The starting design is a 91-residue minibinder against a glycoside hydrolase family 13 N-terminal domain-containing protein from a Gammaproteobacteria bacterium.

Target sequence: MNNWESREGSPQPLGVNFIAAEQAWNFALYSKHAASVTLHLFHPDETQRPFYSYHFRPLLNKSGRIWYCRLAGDMVDGARYYAYQIDGPHDLQAGHRFDAQKWLLDPYCRAVYFPFSFSRRASIGPGSNAGKAPLGIIFCSTGSGGKLDASH

Starting design: MARKKLSPEVKERLKKLLEKKAEELLKEAKKKGKPGALDIFLQLRKAADEFLEKLGLNPDDYQEDVFDIIEEIMEKYRGEFEDDDYTSYFQ

Modelled complex:
Amino acid sequence: MNNWESREGSPQPLGVNFIAAEQAWNFALYSKHAASVTLHLFHPDETQRPFYSYHFRPLLNKSGRIWYCRLAGDMVDGARYYAYQIDGPHDLQAGHRFDAQKWLLDPYCRAVYFPFSFSRRASIGPGSNAGKAPLGIIFCSTGSGGKLDASH
Amino acid sequence: MARKKLSPEVKERLKKLLEKKAEELLKEAKKKGKPGALDIFLQLRKAADEFLEKLGLNPDDYQEDVFDIIEEIMEKYRGEFEDDDYTSYFQ
């Protein structure tokens, strides 16, 4: 039995999902090799800088290969987009692509937003792609009735 | 707790479907140049979800198996994509 006090949120389902019973959003990311994970949240009119960042802790926010957290609804209020920064193997010469400066998509995001400043070359090349990355879109579930649902 | 696992039979059927889909997508893209890895990844994920739904399964229950299968396929075709691969956008 996992100790719920050492874990924040649920590893299932992957992606971003609202949990009405908890009035909170669950973020779950699958990553085989990540050593650290940071979640960034963005308002709809400011995609160059996150307004909130959550730093996952391996002992609290990880089960197997899944990194997850639960954020109270008021922490996510106004968020429209999200991205991750992930650190792990840095051996680009051996084909490992981890670069802690990159904003990365959630493989299980429901939809992708490409900001006007999007640069594919910034995502491929070394160094930061901050402000130039595609972002996952956060959707309120139909019928949840939360404040965030009204922003659709 | 552990996620649900696809039966070996269903898993093999999904692998074959996604390999065929990847080959079709790569053939189509070669007429226009190399495909983008992000687009291919997302289309494979969509196809996997549709396959599971047709079997009456909830795709949310099998996401680890689906991701592992798609990753294996994307690794098989590393070098076939434009200047990127799927890791340019994910982990």

The binder's helix 2 lies against target L105, P107, Y108 and F114, while helix 3 runs past target Q12, L14, Y30 and K32. Its C-terminal loop forms salt bridges with target R120 and rests aromatic side chains near target L105, P107 and P134. All structures and binding effects here come from computer models, not from measurement.

Each round mutates the baseline, the best design so far. Residues belong to the binder unless labelled as the target's.

## Round 1: N58D and S88A

Both mutations fall in loops. N58 has no stable target contact, and S88 only grazes target L104, S123 and I124. The modelled interface improves greatly, and the pair enters the baseline.

A88 settles against target S123 and I124, while D58 still has no stable partner. A methyl group may suit this partly nonpolar spot better than a hydroxyl, though either mutation could account for the gain.

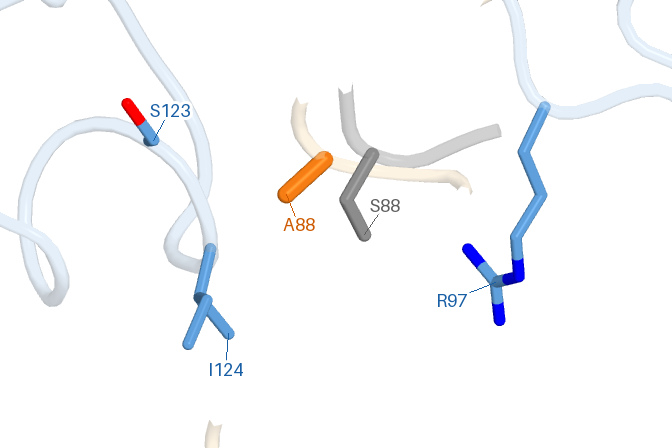
S88A beside target R97, S123 and I124, with the old side chain gray, the new one orange and target residues blue. These views use one predicted model apiece and draw its polar contacts as dashes; the discussion ignores those that don't recur across predictions.

## Round 2: D61F and E64D

On helix 3, D61 hydrogen-bonds to target Q12, and E64 lies against target Y30 and I66. Mutating both is predicted to be deleterious, so the baseline stands.

F61 contacts target Q12 without the hydrogen bond. D64 gains a hydrogen bond to target Y30 and a salt bridge with target R65. However, the binder shifts, and R45 and Q63 give up bonds to the target backbone, which may outweigh those gains.

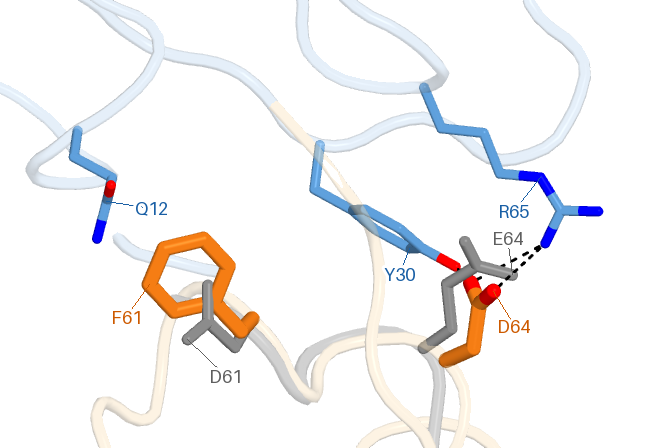
D61F and E64D near target Q12, Y30 and R65, with the old binder superposed on the new pose.

## Round 3: A2L and E64D

A2, in the N-terminal loop, just brushes target Q12. Its mutation accompanies the same shortening of E64, beside target Y30 and I66. The variant underperforms badly in silico and is dropped.

L2 reaches target Y30, R65 and I66, and D64 again bonds to target Y30 and R65. Q63 loses hydrogen bonds to target L14 and Y108, and D68 to target Y30. The leucine may be crowding the surface that helix 3 uses.

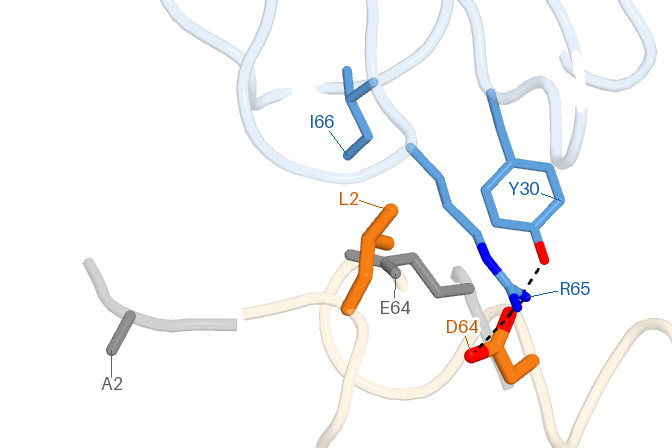
A2L and E64D with target Y30, R65 and I66.

## Round 4: L38I and D60F

L38, on helix 2, sits against target L105, V112 and F114. D60, on helix 3, touches target P13 and hydrogen-bonds to target Q12 through its own backbone. The double mutant is a poorer predicted binder and is not kept.

F60 spreads over target P11, Q12, L14 and I66, but I38 retains only target L105. The pose moves, and D61 and Q63 lose hydrogen bonds, so the ring's extra coverage may come at the expense of fit elsewhere.

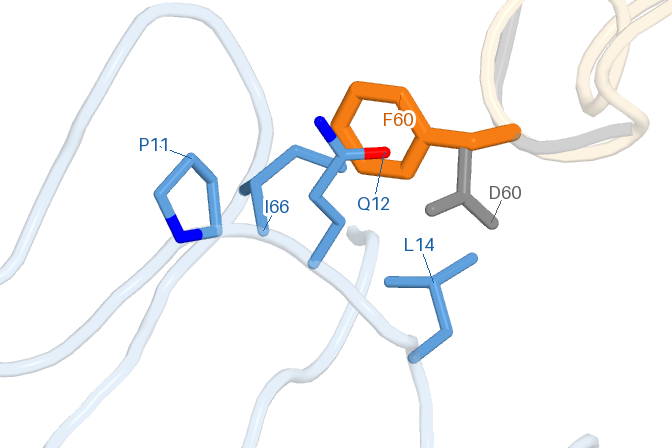
D60F among target P11, Q12, L14 and I66, with the old binder superposed on the new pose.

## Round 5: R45G and F90Y

R45, on helix 2, hydrogen-bonds to the backbone of target P107 and C109 and leans on target Y108. F90, in the C-terminal loop, covers target L105, D106 and P107. The pair is predicted to be severely damaging and is discarded.

No reliable pose emerges. Glycine removes the arginine's bonding group and tends to weaken helices, while tyrosine adds a hydroxyl at a largely nonpolar contact. Either could be responsible.

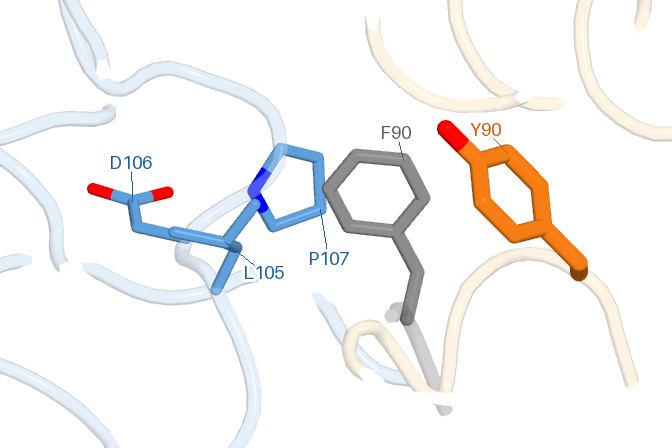
F90Y by target L105, D106 and P107, with the variant placed on the earlier design's pose.

## Round 6: L38A and D61Y

These mutations shrink L38, which contacts target L105, V112 and F114, and enlarge D61, the hydrogen-bond partner of target Q12. The modelled interface deteriorates sharply, leaving the baseline unchanged.

The binder cannot be placed with confidence. Alanine is probably too short to cover the hydrophobic patch, though an aromatic at position 61 also featured in round 2 and may share the blame.

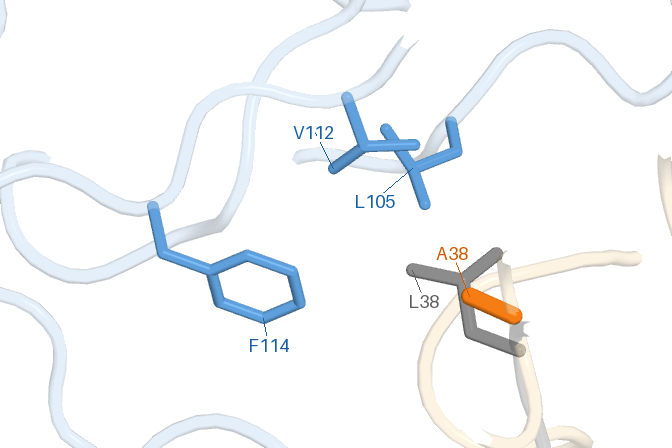
L38A facing target L105, V112 and F114.

## Round 7: Q63R and E64N

On helix 3, Q63 lies against target L14 and Y108 and hydrogen-bonds with both, while E64 contacts target Y30 and I66. Replacing them gives a much poorer predicted binder, which is set aside.

Its position on the target is uncertain. Arginine may be too long for the space at 63, and it adds positive charge near target R65 just as E64N removes a negative one.

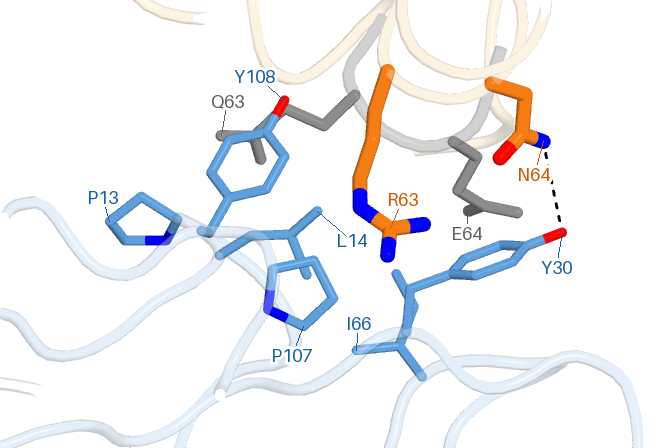
Q63R and E64N amid target P13, L14, Y30, I66, P107 and Y108.

## Round 8: Q63E and A88E

Glutamate replaces both Q63, between target L14 and Y108, and A88, against target S123 and I124. This is predicted to be strongly deleterious, and neither mutation is retained.

Again no dependable pose is found. Glutamate cannot donate a side-chain hydrogen bond as glutamine does, and burying a charge at either site is likely to be costly.

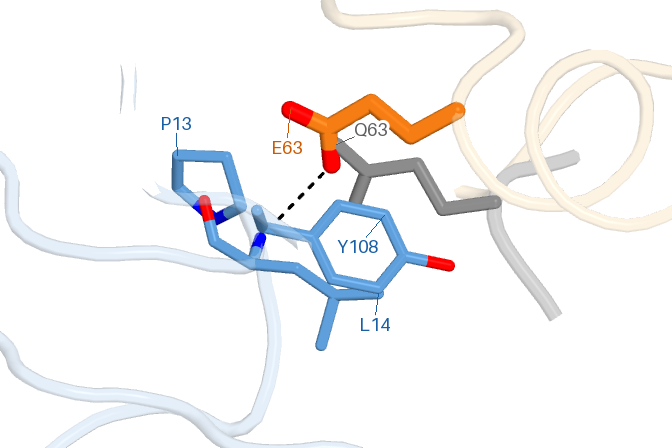
Q63E near target P13, L14 and Y108.

## Round 9: L38I, D60F and E64D

The round 4 pair is combined with E64D. Beforehand, L38 contacts target L105, V112 and F114, D60 meets target Q12 and P13, and E64 touches target Y30 and I66. The triple mutant outperforms the baseline in silico and replaces it.

I38 contacts target L105 and F114, F60 covers target P11, Q12 and L14, and D64 bonds to target Y30 and R65. On helix 2, L42 reaches target P107 and C109, and D49 hydrogen-bonds to target Y108.

Only E64D separates this variant from round 4, so it earns credit in this setting. Since it did not rescue rounds 2 or 3, its polar contacts seem to pay off only with suitable partners.

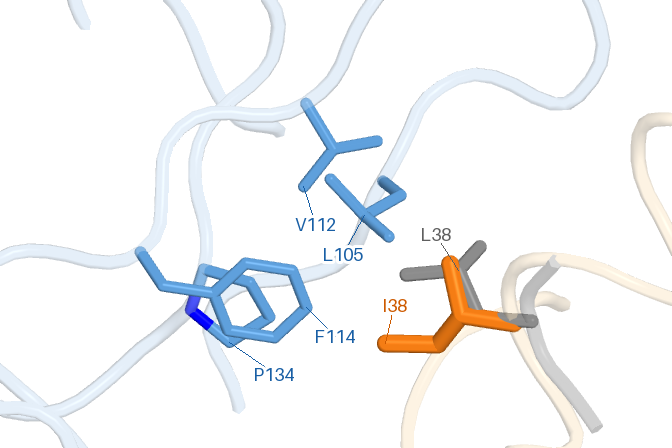
L38I with target L105, V112, F114 and P134.

## Round 10: D49A and E82R

D49 rests on and hydrogen-bonds to target Y108, and E82, in the C-terminal loop, forms a salt bridge with target R120. With both acids replaced, the modelled interface deteriorates substantially, so the round 9 baseline stays.

A49 has no lasting contact, R82 scarcely meets target R120, and D83 loses its own salt bridge to that residue. Repulsion between the arginines and the missing bond to target Y108 are both plausible causes.

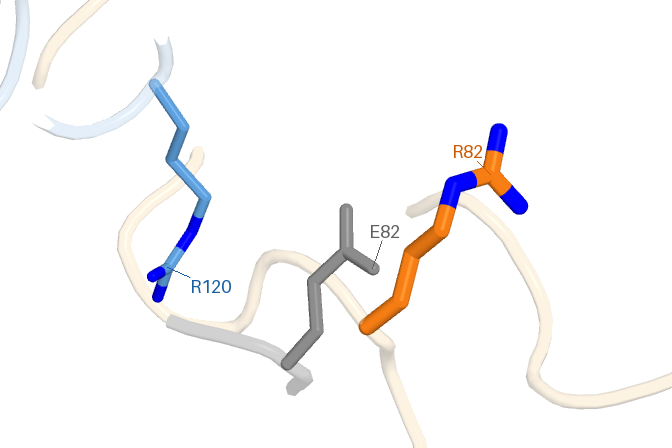
E82R next to target R120.

## Round 11: M1L, I38W and Q91D

M1 touches target P11, and I38 contacts target L105 and F114. The terminal Q91 hydrogen-bonds with target S31 and R97 and sits against target F98 and L104. The three mutations together are predicted to be highly damaging and are rejected.

The model gives no trustworthy pose. Tryptophan may overfill the site at 38, and aspartate puts extra charge beside nonpolar target residues, but the effects cannot be separated.

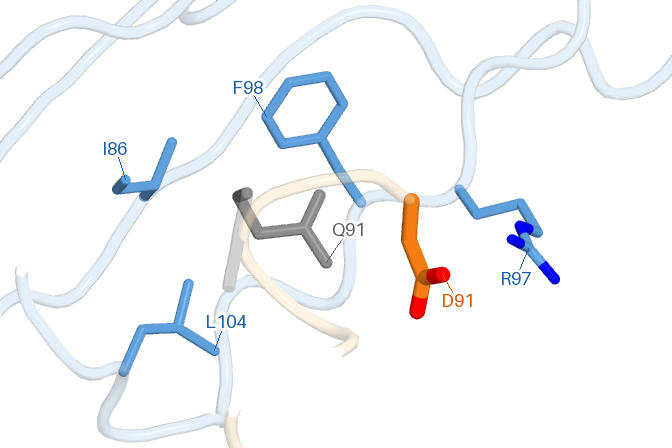
Q91D near target I86, R97, F98 and L104, with the variant placed on the earlier design's pose.

## Round 12: G36Y, F60D and A88S

G36, in a loop, has no stable contact. The other mutations restore starting residues in place of F60, which covers target P11, Q12 and L14, and A88, which touches target I124. The variant falls far below the baseline in silico and goes no further.

Y36 reaches target F114. D60 hydrogen-bonds to the backbone of target L14 but leaves P11 and Q12 of that loop, and S88 makes only glancing contact. Lost nonpolar coverage may matter, as may F41 and L42 leaving target P107.

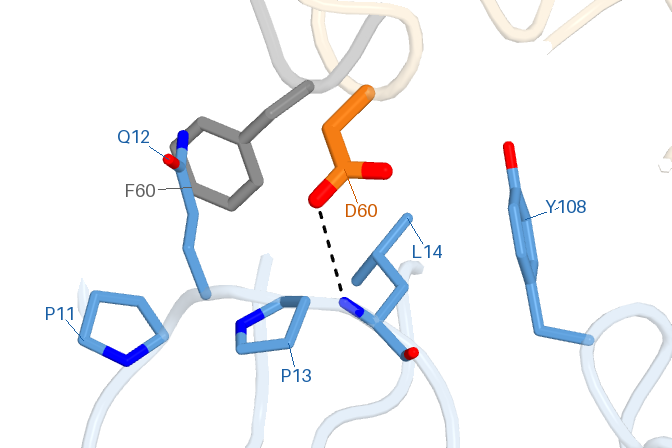
F60D alongside target P11, Q12, P13, L14 and Y108.

## Round 13: L42F and Y89R

L42 contacts target P107 and C109. Y89, in the C-terminal loop, lies against target S123 and P134, and its backbone hydrogen-bonds to that of target L105. The result is a far poorer predicted binder, and the baseline holds.

The pose shifts, with F42 on target V112, R89 on target P107, and Y86 taking over the backbone bond to target L105. This suggests that the loop slips out of register, and D49 also leaves target Y108.

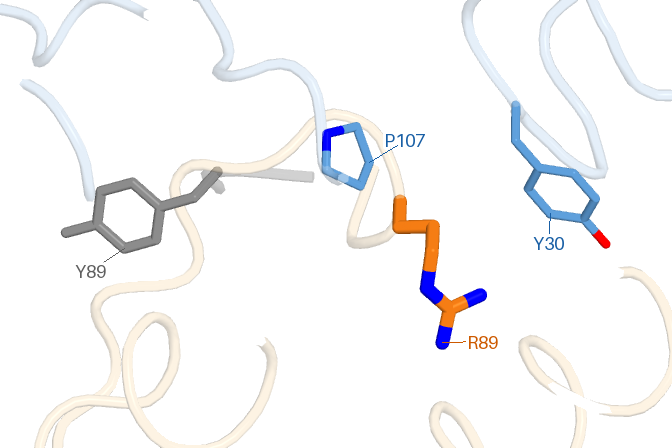
Y89R with target Y30 and P107, the old binder superposed on the new pose.

## Round 14: A88E and Q91M

A88 touches target I124, while Q91 bonds with target S31 and R97 and contacts target F98 and L104. Mutating the two is predicted to be very deleterious, so neither change carries forward.

No convincing pose results. A88E is shared with round 8, hinting that a long, charged side chain fits poorly here, although methionine also removes the amide at 91.

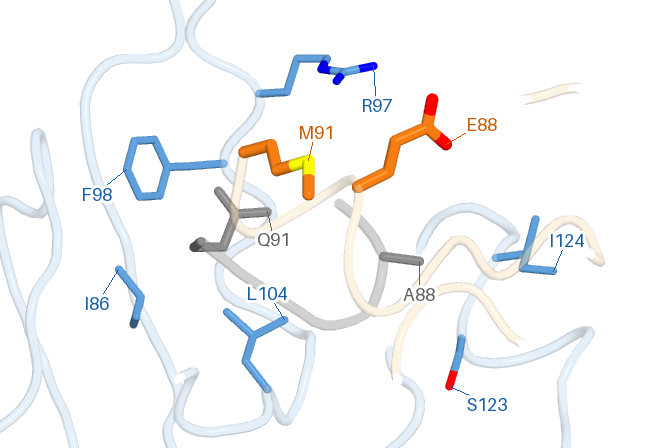
A88E and Q91M near target I86, R97, F98, L104, S123 and I124, with the variant placed on the earlier design's pose.

## Round 15: F41M and V66I

F41, on helix 2, touches target P107, whereas the binder's V66, on helix 3, has no stable target contact. The pair is predicted to be advantageous and joins the baseline.

Neither new side chain holds a contact with the target. A88 regains target S123, and D83 loses its salt bridge with target R120. These contacts do not explain the gain, which might arise from packing within the binder.

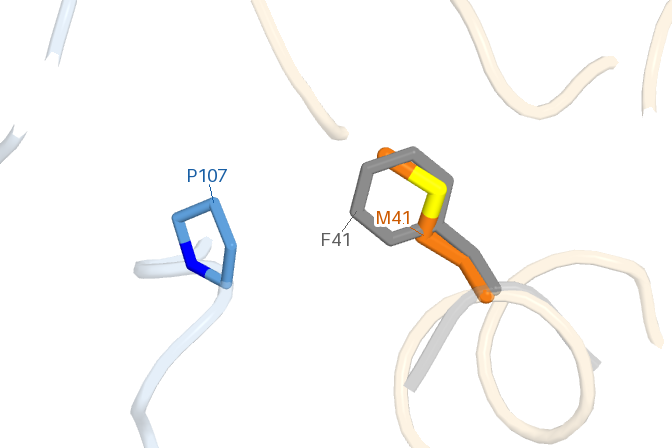
F41M beside target P107.

## Round 16: D49S, Q63S and F67L

All three residues contact target Y108, with D49 and Q63 hydrogen-bonding to it. Q63 also meets target L14 and Y30, and F67, on helix 3, meets target Y30 and P107. The modelled interface deteriorates markedly, and the mutations are not adopted.

S49 loses contact, S63 keeps only target Y30, and L67 no longer reaches target P107. The smaller side chains probably leave target Y108 poorly enclosed.

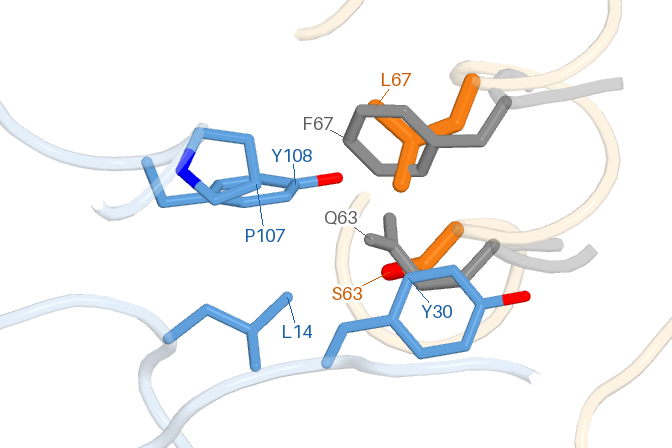
Q63S and F67L with target L14, Y30, P107 and Y108.

## What the predictions favor

The best design is the round 15 baseline, carrying L38I, F41M, N58D, D60F, E64D, V66I and S88A. It is a far better predicted binder than the start, with a confidently modelled interface.

Final design: MARKKLSPEVKERLKKLLEKKAEELLKEAKKKGKPGAIDIMLQLRKAADEFLEKLGLDPFDYQDDIFDIIEEIMEKYRGEFEDDDYTAYFQ

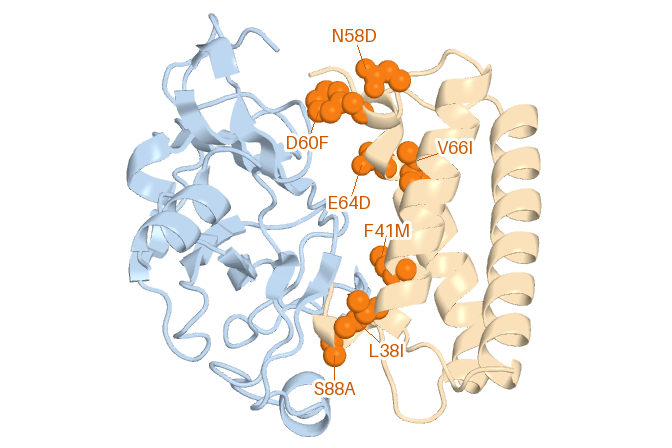
The final complex, with the target pale blue, the binder pale orange and side chains that differ from the start as orange spheres.

The predictions favor medium-sized aliphatic side chains at 38 and 42, over target L105, F114, P107 and C109, and aromatics at 67, 89 and 90 along target Y30, L105, P107 and P134. Around target Y108 they favor R45, D49 and Q63, which both pack and hydrogen-bond. F60 on the target's P11 to L14 loop is favored in combination with I38 and D64.

Acids at 64, 68 and 84 complement target R65, K32 and R120. Position 88 appears to suit a small nonpolar residue against target S123 and I124, and Q91 seats the C-terminus by target F98 and L104.

Although these changes were only tested in combination, the predictions argue against very small or very bulky residues at 38, aromatics at 61, charge at 63 or 88, arginine facing target R120, and trimming the side chains around target Y108.